# Interface mutations in an antibody Fv against an Achromobacter transcriptional regulator

The target is a transcriptional regulator from Achromobacter.

Target sequence: MMNLDDSGHYGPSYPALKRAIALARTQEALARILGVTQPAINKMLRSKAPLGAHHCVRIMAQLGISRQELRPTDFWEVWPDLPRPLSTASGDNTSSNQP

Starting Fv, numbered sequentially along each chain: VH: EVQLVESGGGLVQPGGSLRLSCAASGFTFSDSWMNWVRQAPGKGLEWVGEIKNNNGVITTHYAESVKGRFTISRDDSKNSLYLQMNSLKTEDTAVYYCAREVLTLTPDDVSYSYMDPWGQGTTVTVSS VL: DIVMTQTPLSLSVTPGQPASISCKSSQSFDSEFDFKYLNWVLQKPGQSPQRLIYEVSNRASGVPDRFSGSGSGTDFTLKISRVEAEDVGVYYCMQLLELITFGQGTKLEIK

In silico complex, binder last:
């Protein structure tokens, strides 16, 4: 049984997308960076799927958010230059701290 | 103490060039977003441009009135911000300020930004 | 560019009386994430600008509680409940939403 708070409404890219919007100042500004419409940004925010790799590359190039942060659950499967985390099976829930 | 100090202002003829510097102290400059703002005599504040460092990604943006003539750069090893001004016009006569921009994103999805500190300013006069 | 329009451009106020400055933007500041990129900046005579209000309504450190900011959407207001002689200067609203632009400034003088 699923509670509203535990429904998993957010995909793995949501925290990094939220940070991308803040760095770009607005959803419209992020849309311009990605070459998409603002409604597309809303779809990305509500998607449970990882953000597409081409968008990840654009966000990293323009806003400095890493591909690892944007696809934290599978970045090593997408980009062969990024190593798999050493302990992906552990209960290591190290939260990313933002300054 | 967080501090910004501009230098390099002076008198220059139209068409000339001048380079302004801004020395920063009291904060981690390499993580900073920096701005140039100018004020013509008796006039209001006018943004000139920005240089941002986001995890090593450097971006710049300029006001339309200076685009193509002015270049903002930074040297993080010297905690310094620069404004290279080329093809100067009499309309560029102003006091030039550097200012640090701070962006905050709270856990409650509230984001805000402000400029603090501002430098004391350096005066550029473009006159024949 | 987002145009910021201040009214009035000049105020002459008897000490102890209130003052109010309006700032209107050409574009709404509303967003899904409540991002607040509207500031007020004060430039006292002979000084560089200084931070006064950030996030629409938050006073910077050292700013007296007689200063307050409010507003949403396109309409923002700075109020001074009781003007003092030290409040003279030029007040600018400033947006950091898209590039950076300032209002024209409102010069506050004492009668």
């Amino acid at each position: 049984m699923m509670n509203l708070d535990d429904s998993g409404h957010y995909g793995p890219s949501y925290p990094a997308l939220k940070r991308a919007i803040a760095l770009a100042r607005t959803q419209e500004a992020l849309a311009r960076i990605l070459g998409v419409t603002q409604p597309a940004i809303n779809k990305m925010l509500r998607s449970k799927a990882p953000l597409g790799a081409h968008h990840c590359v654009r966000i990293m190039a323009q806003l400095g958010i890493s591909r690892q942060e944007l696809r934290p659950t599978d970045f090593w499967e997408v980009w062969p230059d990024l190593p798999r985390p050493l302990s992906t099976a552990s209960g290591d829930n190290t939260s990313s701290n933002q300054p | 103490e967080v501090q910004l100090v501009e230098s390099g202002g002076g008198l220059v003829q139209p068409g000339g060039s001048l380079r302004l510097s801004c020395a920063a102290s009291g904060f981690t400059f390499s993580d900073s977003w920096m701005n140039w703002v100018r004020q013509a005599p008796g006039k209001g504040l006018e943004w000139v441009g920005e240089i941002k460092n986001n995890n090593g990604v450097i971006t710049t943006h300029y006001a339309e009135s200076v685009k193509g003539r002015f270049t903002i750069s930074r040297d993080d090893s010297k905690n310094s911000l620069y404004l290279q001004m080329n093809s100067l016009k009499t309309e560029d006569t102003a006091v030039y300020y550097c200012a640090r921009e701070v962006l905050t994103l709270t856990p409650d999805d509230v984001s805000y930004s402000y400029m603090d500190p501002w430098g004391q300013g350096t005066t550029v006069t473009v006159s024949s | 560019d987002i145009v910021m329009t201040q009214t009035p451009l000049s105020l002459s106020v008897t000490p102890g009386q209130p003052a109010s400055i309006s700032c209107k933007s050409s574009q709404s500041f509303d967003s899904e994430f409540d991002f607040k990129y509207l500031n007020w900046v004060l430039q006292k005579p002979g000084q560089s600008p200084q931070r006064l209000i950030y996030e629409v309504s938050n006073r910077a450190s050292g700013v007296p509680d007689r200063f307050s900011g409010s507003g949403s959407g396109t309409d923002f207001t700075l109020k001074i409940s009781r003007v003092e002689a030290e409040d003279v200067g030029v007040y600018y609203c400033m947006q950091l939403l898209e590039l950076i632009t300032f209002g024209q400034g409102t010069k506050l003088e004492i009668k």

All structures and outcomes described here are computed predictions, and none rests on a binding measurement.

## Loops of the heavy and light chains

Variant 1 combines heavy N54V in CDR-H2 with light S31D/F33Y in CDR-L1. The starting Fv, which serves as the baseline, cannot be placed reliably on the target, so its residues have no assignable contacts. The variant ranks lower. Its placement is also uncertain, leaving the decline without a structural explanation.

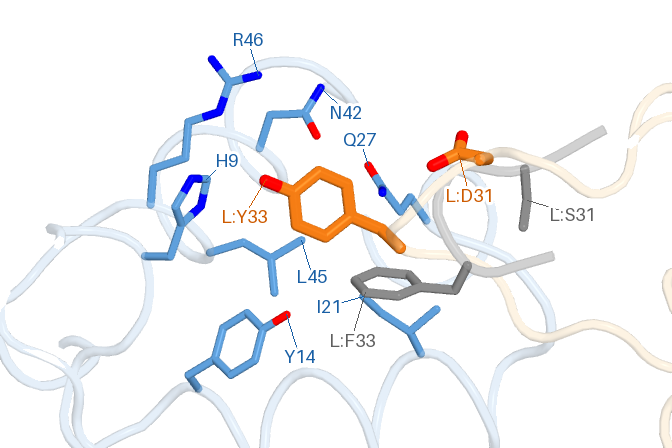
Light S31D/F33Y is shown with target residues including Y14, Q27 and R46, with old side chains in gray, new ones in orange and the target in blue. Each close-up shows one of several predicted models, with close polar atoms joined by dashes; some don't hold up in repeat predictions, and the text doesn't count them.

Variant 2, heavy W33Y/L103G, reduces two bulky side chains in CDR-H1 and CDR-H3, neither with a known partner. Predicted binding weakens. Loss of nonpolar surface could contribute, but there is no dependable pose to check this against.

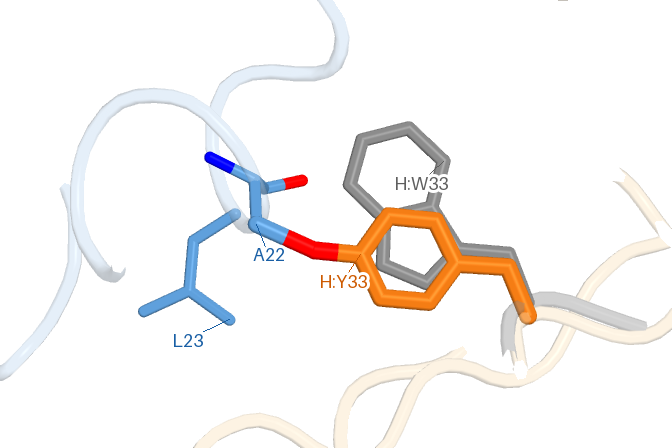
Heavy W33Y is shown with target A22 and L23, with the old binder overlaid on the new pose.

Variant 3 pairs heavy P107W in CDR-H3 with light L97E in CDR-L3, again at positions with undefined contacts. It ranks about level with the baseline and is not kept. The added ring and charge leave the binding mode unresolved.

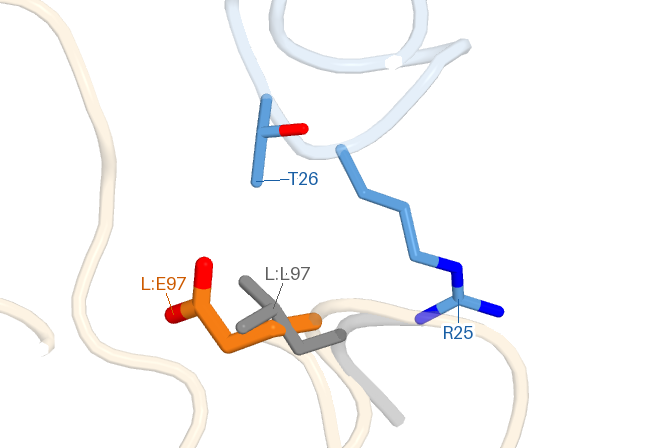
Light L97E is shown with target R25 and T26.

In variant 4, heavy E101L removes a charge from CDR-H3 and light F35W enlarges a ring in CDR-L1. The pair ranks lower, and the model is too uncertain to say why.

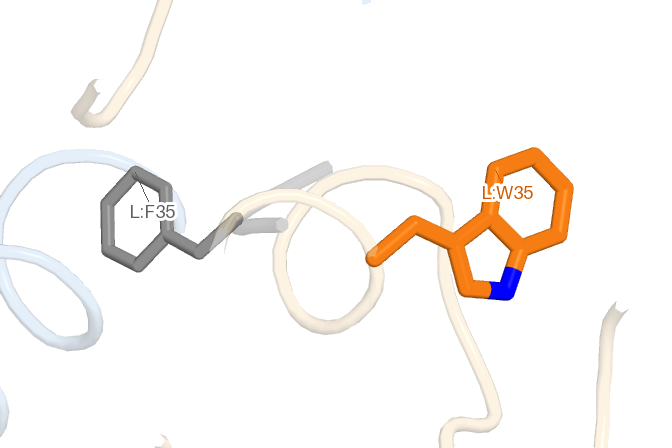
Light F35W is shown with the old binder overlaid on the new pose and no target residue near enough to draw.

## CDR-H3 and CDR-L3

Variant 5, heavy E101Q/L105I, converts an acid to its amide and moves the branch point of an aliphatic side chain. It is predicted to bind more weakly than the starting Fv. No trustworthy contacts are available to explain this.

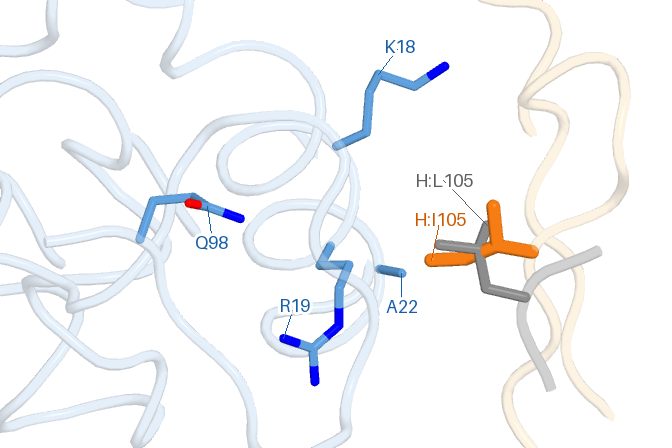
Heavy L105I is shown with target residues including K18, R19 and A22.

Variant 6 introduces two β-branched residues, through heavy S111T and light L96V. It ranks lower, with its orientation on the target unsettled, and the starting Fv remains the baseline.

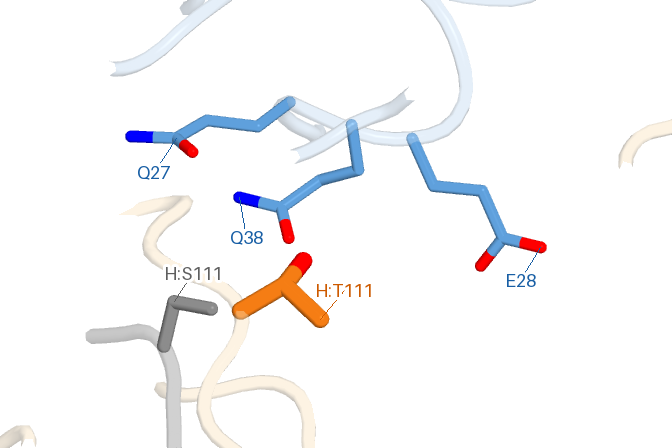
Heavy S111T is shown with target Q27, E28 and Q38, with the old binder overlaid on the new pose.

Variant 7 carries heavy D109S and light L97G, replacing an acid and a leucine whose contacts are unknown. It ranks higher and becomes the baseline. A defined pose emerges, in which heavy S109 rests against target K18 and light G97 makes a backbone hydrogen bond to target R25. The smaller residues may let both loops approach more closely, although their contributions cannot be separated.

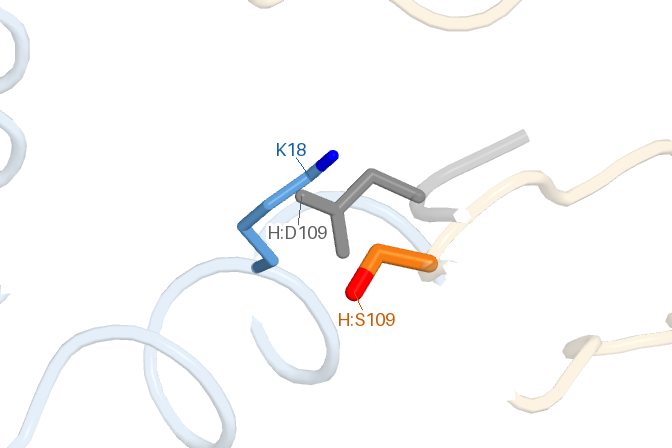
Heavy D109S is shown with target K18, with the old binder overlaid on the new pose.

Variant 8 adds heavy T104V/L105I/M115F. In the baseline, heavy L105 lies against target R19, while the other two positions make no consistent target contact. Predicted binding tightens, and all three mutations are carried forward.

Heavy I105 now meets target A22, whose small side chain leaves room for a branched neighbor. Heavy V104 and F115 still do not engage the target, so any effect they have is probably on loop shape. Elsewhere, heavy W33 and V57 gain contacts with target R25 and G64, respectively, while light F33 and F35 lose theirs with target R46 and K18. Heavy L105I also occurs in the lower-ranking variant 5, so it cannot be assumed to help by itself.

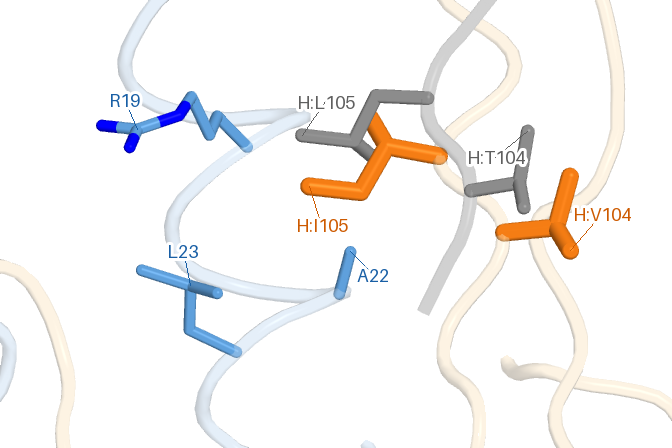
Heavy T104V/L105I is shown with target R19, A22 and L23.

Variant 9 places acids at two contact positions: heavy I105D, where isoleucine touches target A22, and light G97D, where glycine hydrogen-bonds to target R25. The variant ranks lower.

Heavy D105 forms a salt bridge with target K18, heavy T106 and S109 add backbone hydrogen bonds to that lysine, and light F33 regains target R46. However, light D97 only grazes target R25 and T26, heavy W33 leaves target R25, and light E98 leaves target A29. The new polar contacts, which carry a desolvation cost, apparently do not repay the losses around target A22 and R25.

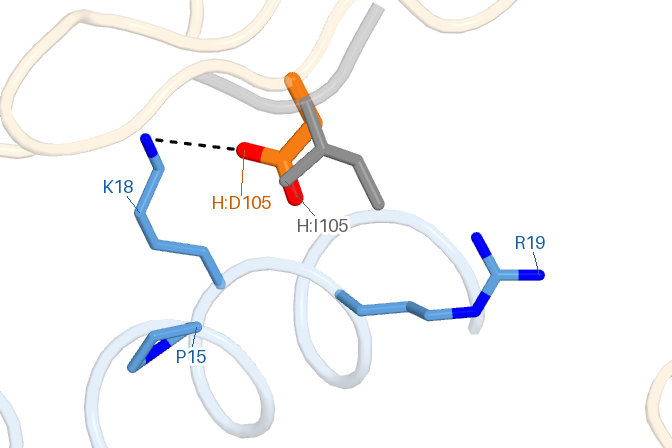
Heavy I105D is shown with target P15, K18 and R19, with the old binder overlaid on the new pose.

## Target R25 and its surroundings

Variant 10 joins heavy E101Y to light F35G/Y37V. In the baseline, heavy E101 forms a salt bridge with target R25, light Y37 lies against the same arginine, and light F35 covers target A22. The variant is predicted to bind far more weakly.

Heavy Y101 still touches target R25, but neither shortened light-chain residue holds a contact. The pose shifts, and heavy W33 and V57 lose their partners, although light F33 reaches target Q27. Removing two rings and a charge pair at once probably deprives this patch of much of its support.

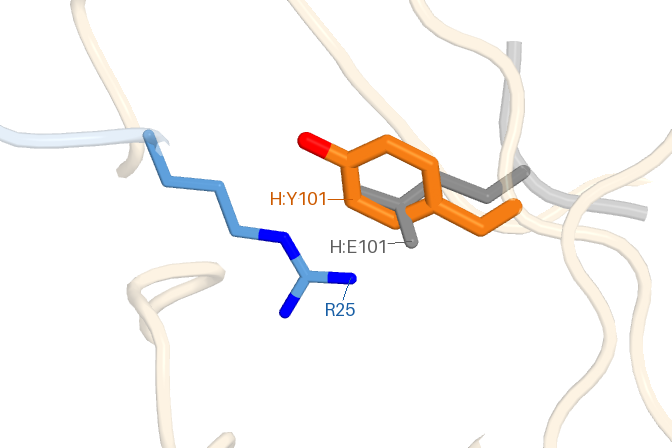
Heavy E101Y is shown with target R25.

Variant 11, heavy E50Y with light Y37D, alters two partners of target R25: a second salt-bridging glutamate and the adjoining tyrosine. It ranks far lower.

Neither new residue engages the target. Light F35 picks up target R25 through packing and a backbone hydrogen bond, and light F33 meets target Q27, but heavy V57 and light E98 and I100 all lose packing contacts. An acid introduced near an arginine thus need not pair with it. Both large declines involve losing the ring at light 37, which suggests that it matters, though neither variant isolates it.

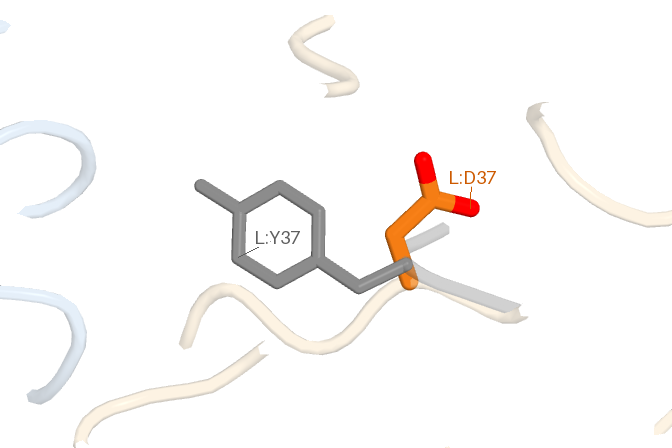
Light Y37D is shown with the old binder overlaid on the new pose and no target residue within drawing range.

Variant 12 is light F33W/Y37F/I100L. Beforehand, light F33 touches target L45, and light Y37 and I100 both contact target R25. The ranking is essentially unchanged, and the baseline stays.

Light W33 spreads over target Y14, Q27, L45 and R46 and hydrogen-bonds to the tyrosine. Backbone hydrogen bonds also appear from heavy S109 to target K18 and from light L96 to target R25. Meanwhile, light F37 and L100 only brush target T26 and R25, respectively. The gains may be offset by looser packing around the arginine.

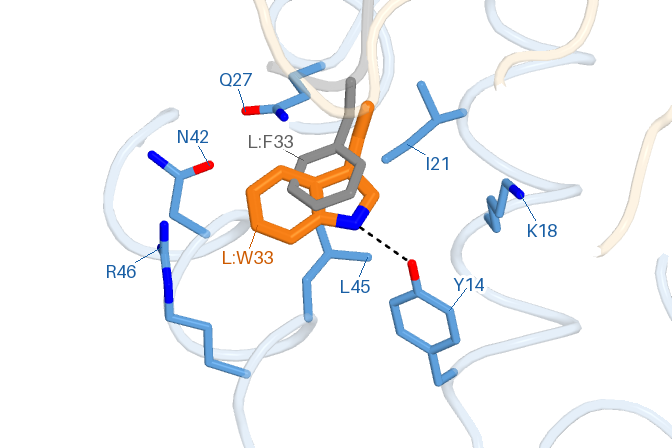
Light F33W is shown with target residues including Y14, Q27, L45 and R46.

Variant 13 combines heavy E101Y with light F35L/E98D. Heavy E101 pairs with target R25, light F35 contacts target A22, and light E98 touches target A29 while forming a salt bridge with target R32. Weaker binding is predicted.

Heavy Y101 trades its salt bridge for packing, and light L35 keeps its contact. The shorter light D98 retains target R32 but no longer reaches target A29. Heavy N54, heavy V57 and light I100 lose target L23, G64 and R25, respectively. A bulky residue at heavy 101 may disturb the surrounding fit, consistent with variant 10, but the light-chain mutations could also be responsible.

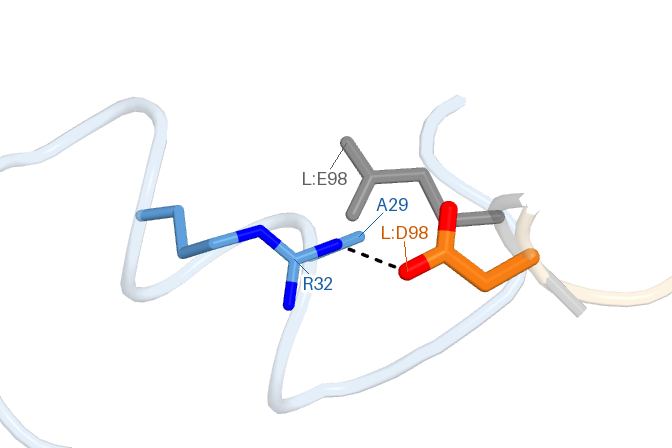
Light E98D is shown with target A29 and R32.

Variant 14, heavy N35D with light L96W, changes two residues in only marginal contact with target R25. It ranks below the baseline. Light W96 does settle against the arginine, but heavy D35 finds no target partner and the Fv shifts. Heavy K52 loses its hydrogen bond to the backbone of target L23, and light E98 loses both target A29 and R32. The indole may fit only by displacing other parts of the interface.

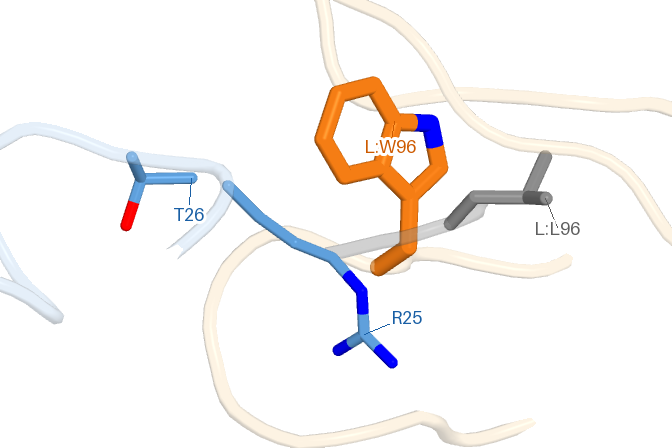
Light L96W is shown with target R25 and T26.

Variant 15, heavy E101N/S111A, replaces a glutamate paired with target R25 and a serine that skims target A22. It is predicted to bind more tightly, and both mutations are kept.

Heavy N101 and A111 touch those same partners only lightly. Heavy S113 now hydrogen-bonds to target R25, while light F33 gains a backbone hydrogen bond to target K18 and packing against target R46. The salt bridge from heavy E50 disappears, as do the contacts of heavy K52 with target L23 and heavy V57 with target G64.

These exchanges do not clearly explain the gain. Leucine, glutamine and tyrosine at heavy 101 all occur in lower-ranking variants, so charge removal alone is an unlikely explanation. A short polar residue may let the loop settle differently, or heavy S111A may contribute.

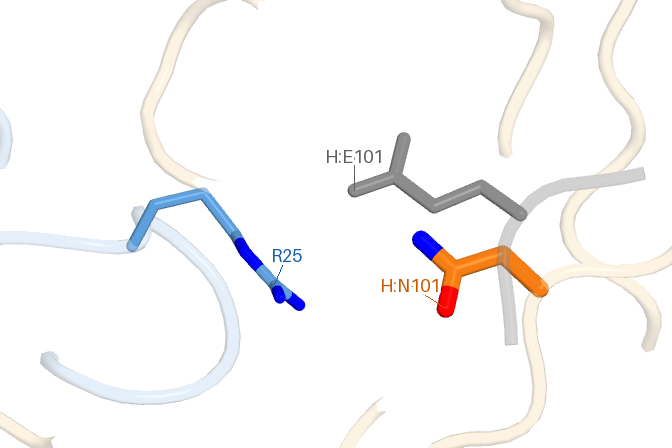
Heavy E101N is shown with target R25.

## The interface as a whole

Variant 15 is the best design overall and ranks far higher than the starting Fv, with a moderately confident predicted interface. It carries heavy E101N/T104V/L105I/D109S/S111A/M115F and light L97G.

Final Fv: VH: EVQLVESGGGLVQPGGSLRLSCAASGFTFSDSWMNWVRQAPGKGLEWVGEIKNNNGVITTHYAESVKGRFTISRDDSKNSLYLQMNSLKTEDTAVYYCARNVLVITPDSVAYSYFDPWGQGTTVTVSS VL: DIVMTQTPLSLSVTPGQPASISCKSSQSFDSEFDFKYLNWVLQKPGQSPQRLIYEVSNRASGVPDRFSGSGSGTDFTLKISRVEAEDVGVYYCMQLGELITFGQGTKLEIK

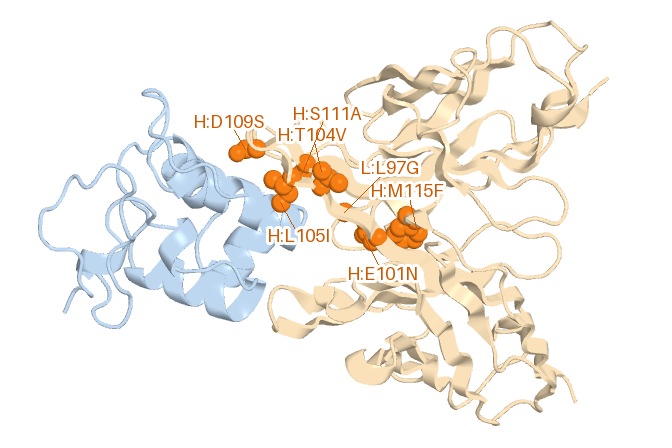
The final complex is shown with the target in pale blue, the binder in pale orange and side chains that differ from the start as orange spheres.

The predictions favor a binder that surrounds target R25 with aromatic packing and neutral hydrogen bonds. Heavy W33 and light Y37 supply the rings, and heavy S113 and the light L96 backbone supply the bonds. A salt bridge to this arginine appears dispensable, although nearby heavy K52 may cause some repulsion.

The adjacent target helix, from K18 to L23, is best matched by mostly nonpolar side chains, notably heavy L103 and I105 and light F35. An aromatic residue at light 33 covers the patch around target Y14 and L45. Acids suit the periphery, where light E32 and E98 pair with target R46 and R32, respectively.

Small residues at heavy 101, 109 and 111 and light 97 accompany the gains. The predictions disfavor stripping the rings from light 35 and 37, adding bulky rings at heavy 50, heavy 101 or light 96, and placing aspartates at heavy 105 and light 97. Because every variant carries several mutations, each of these preferences is inferred from combinations.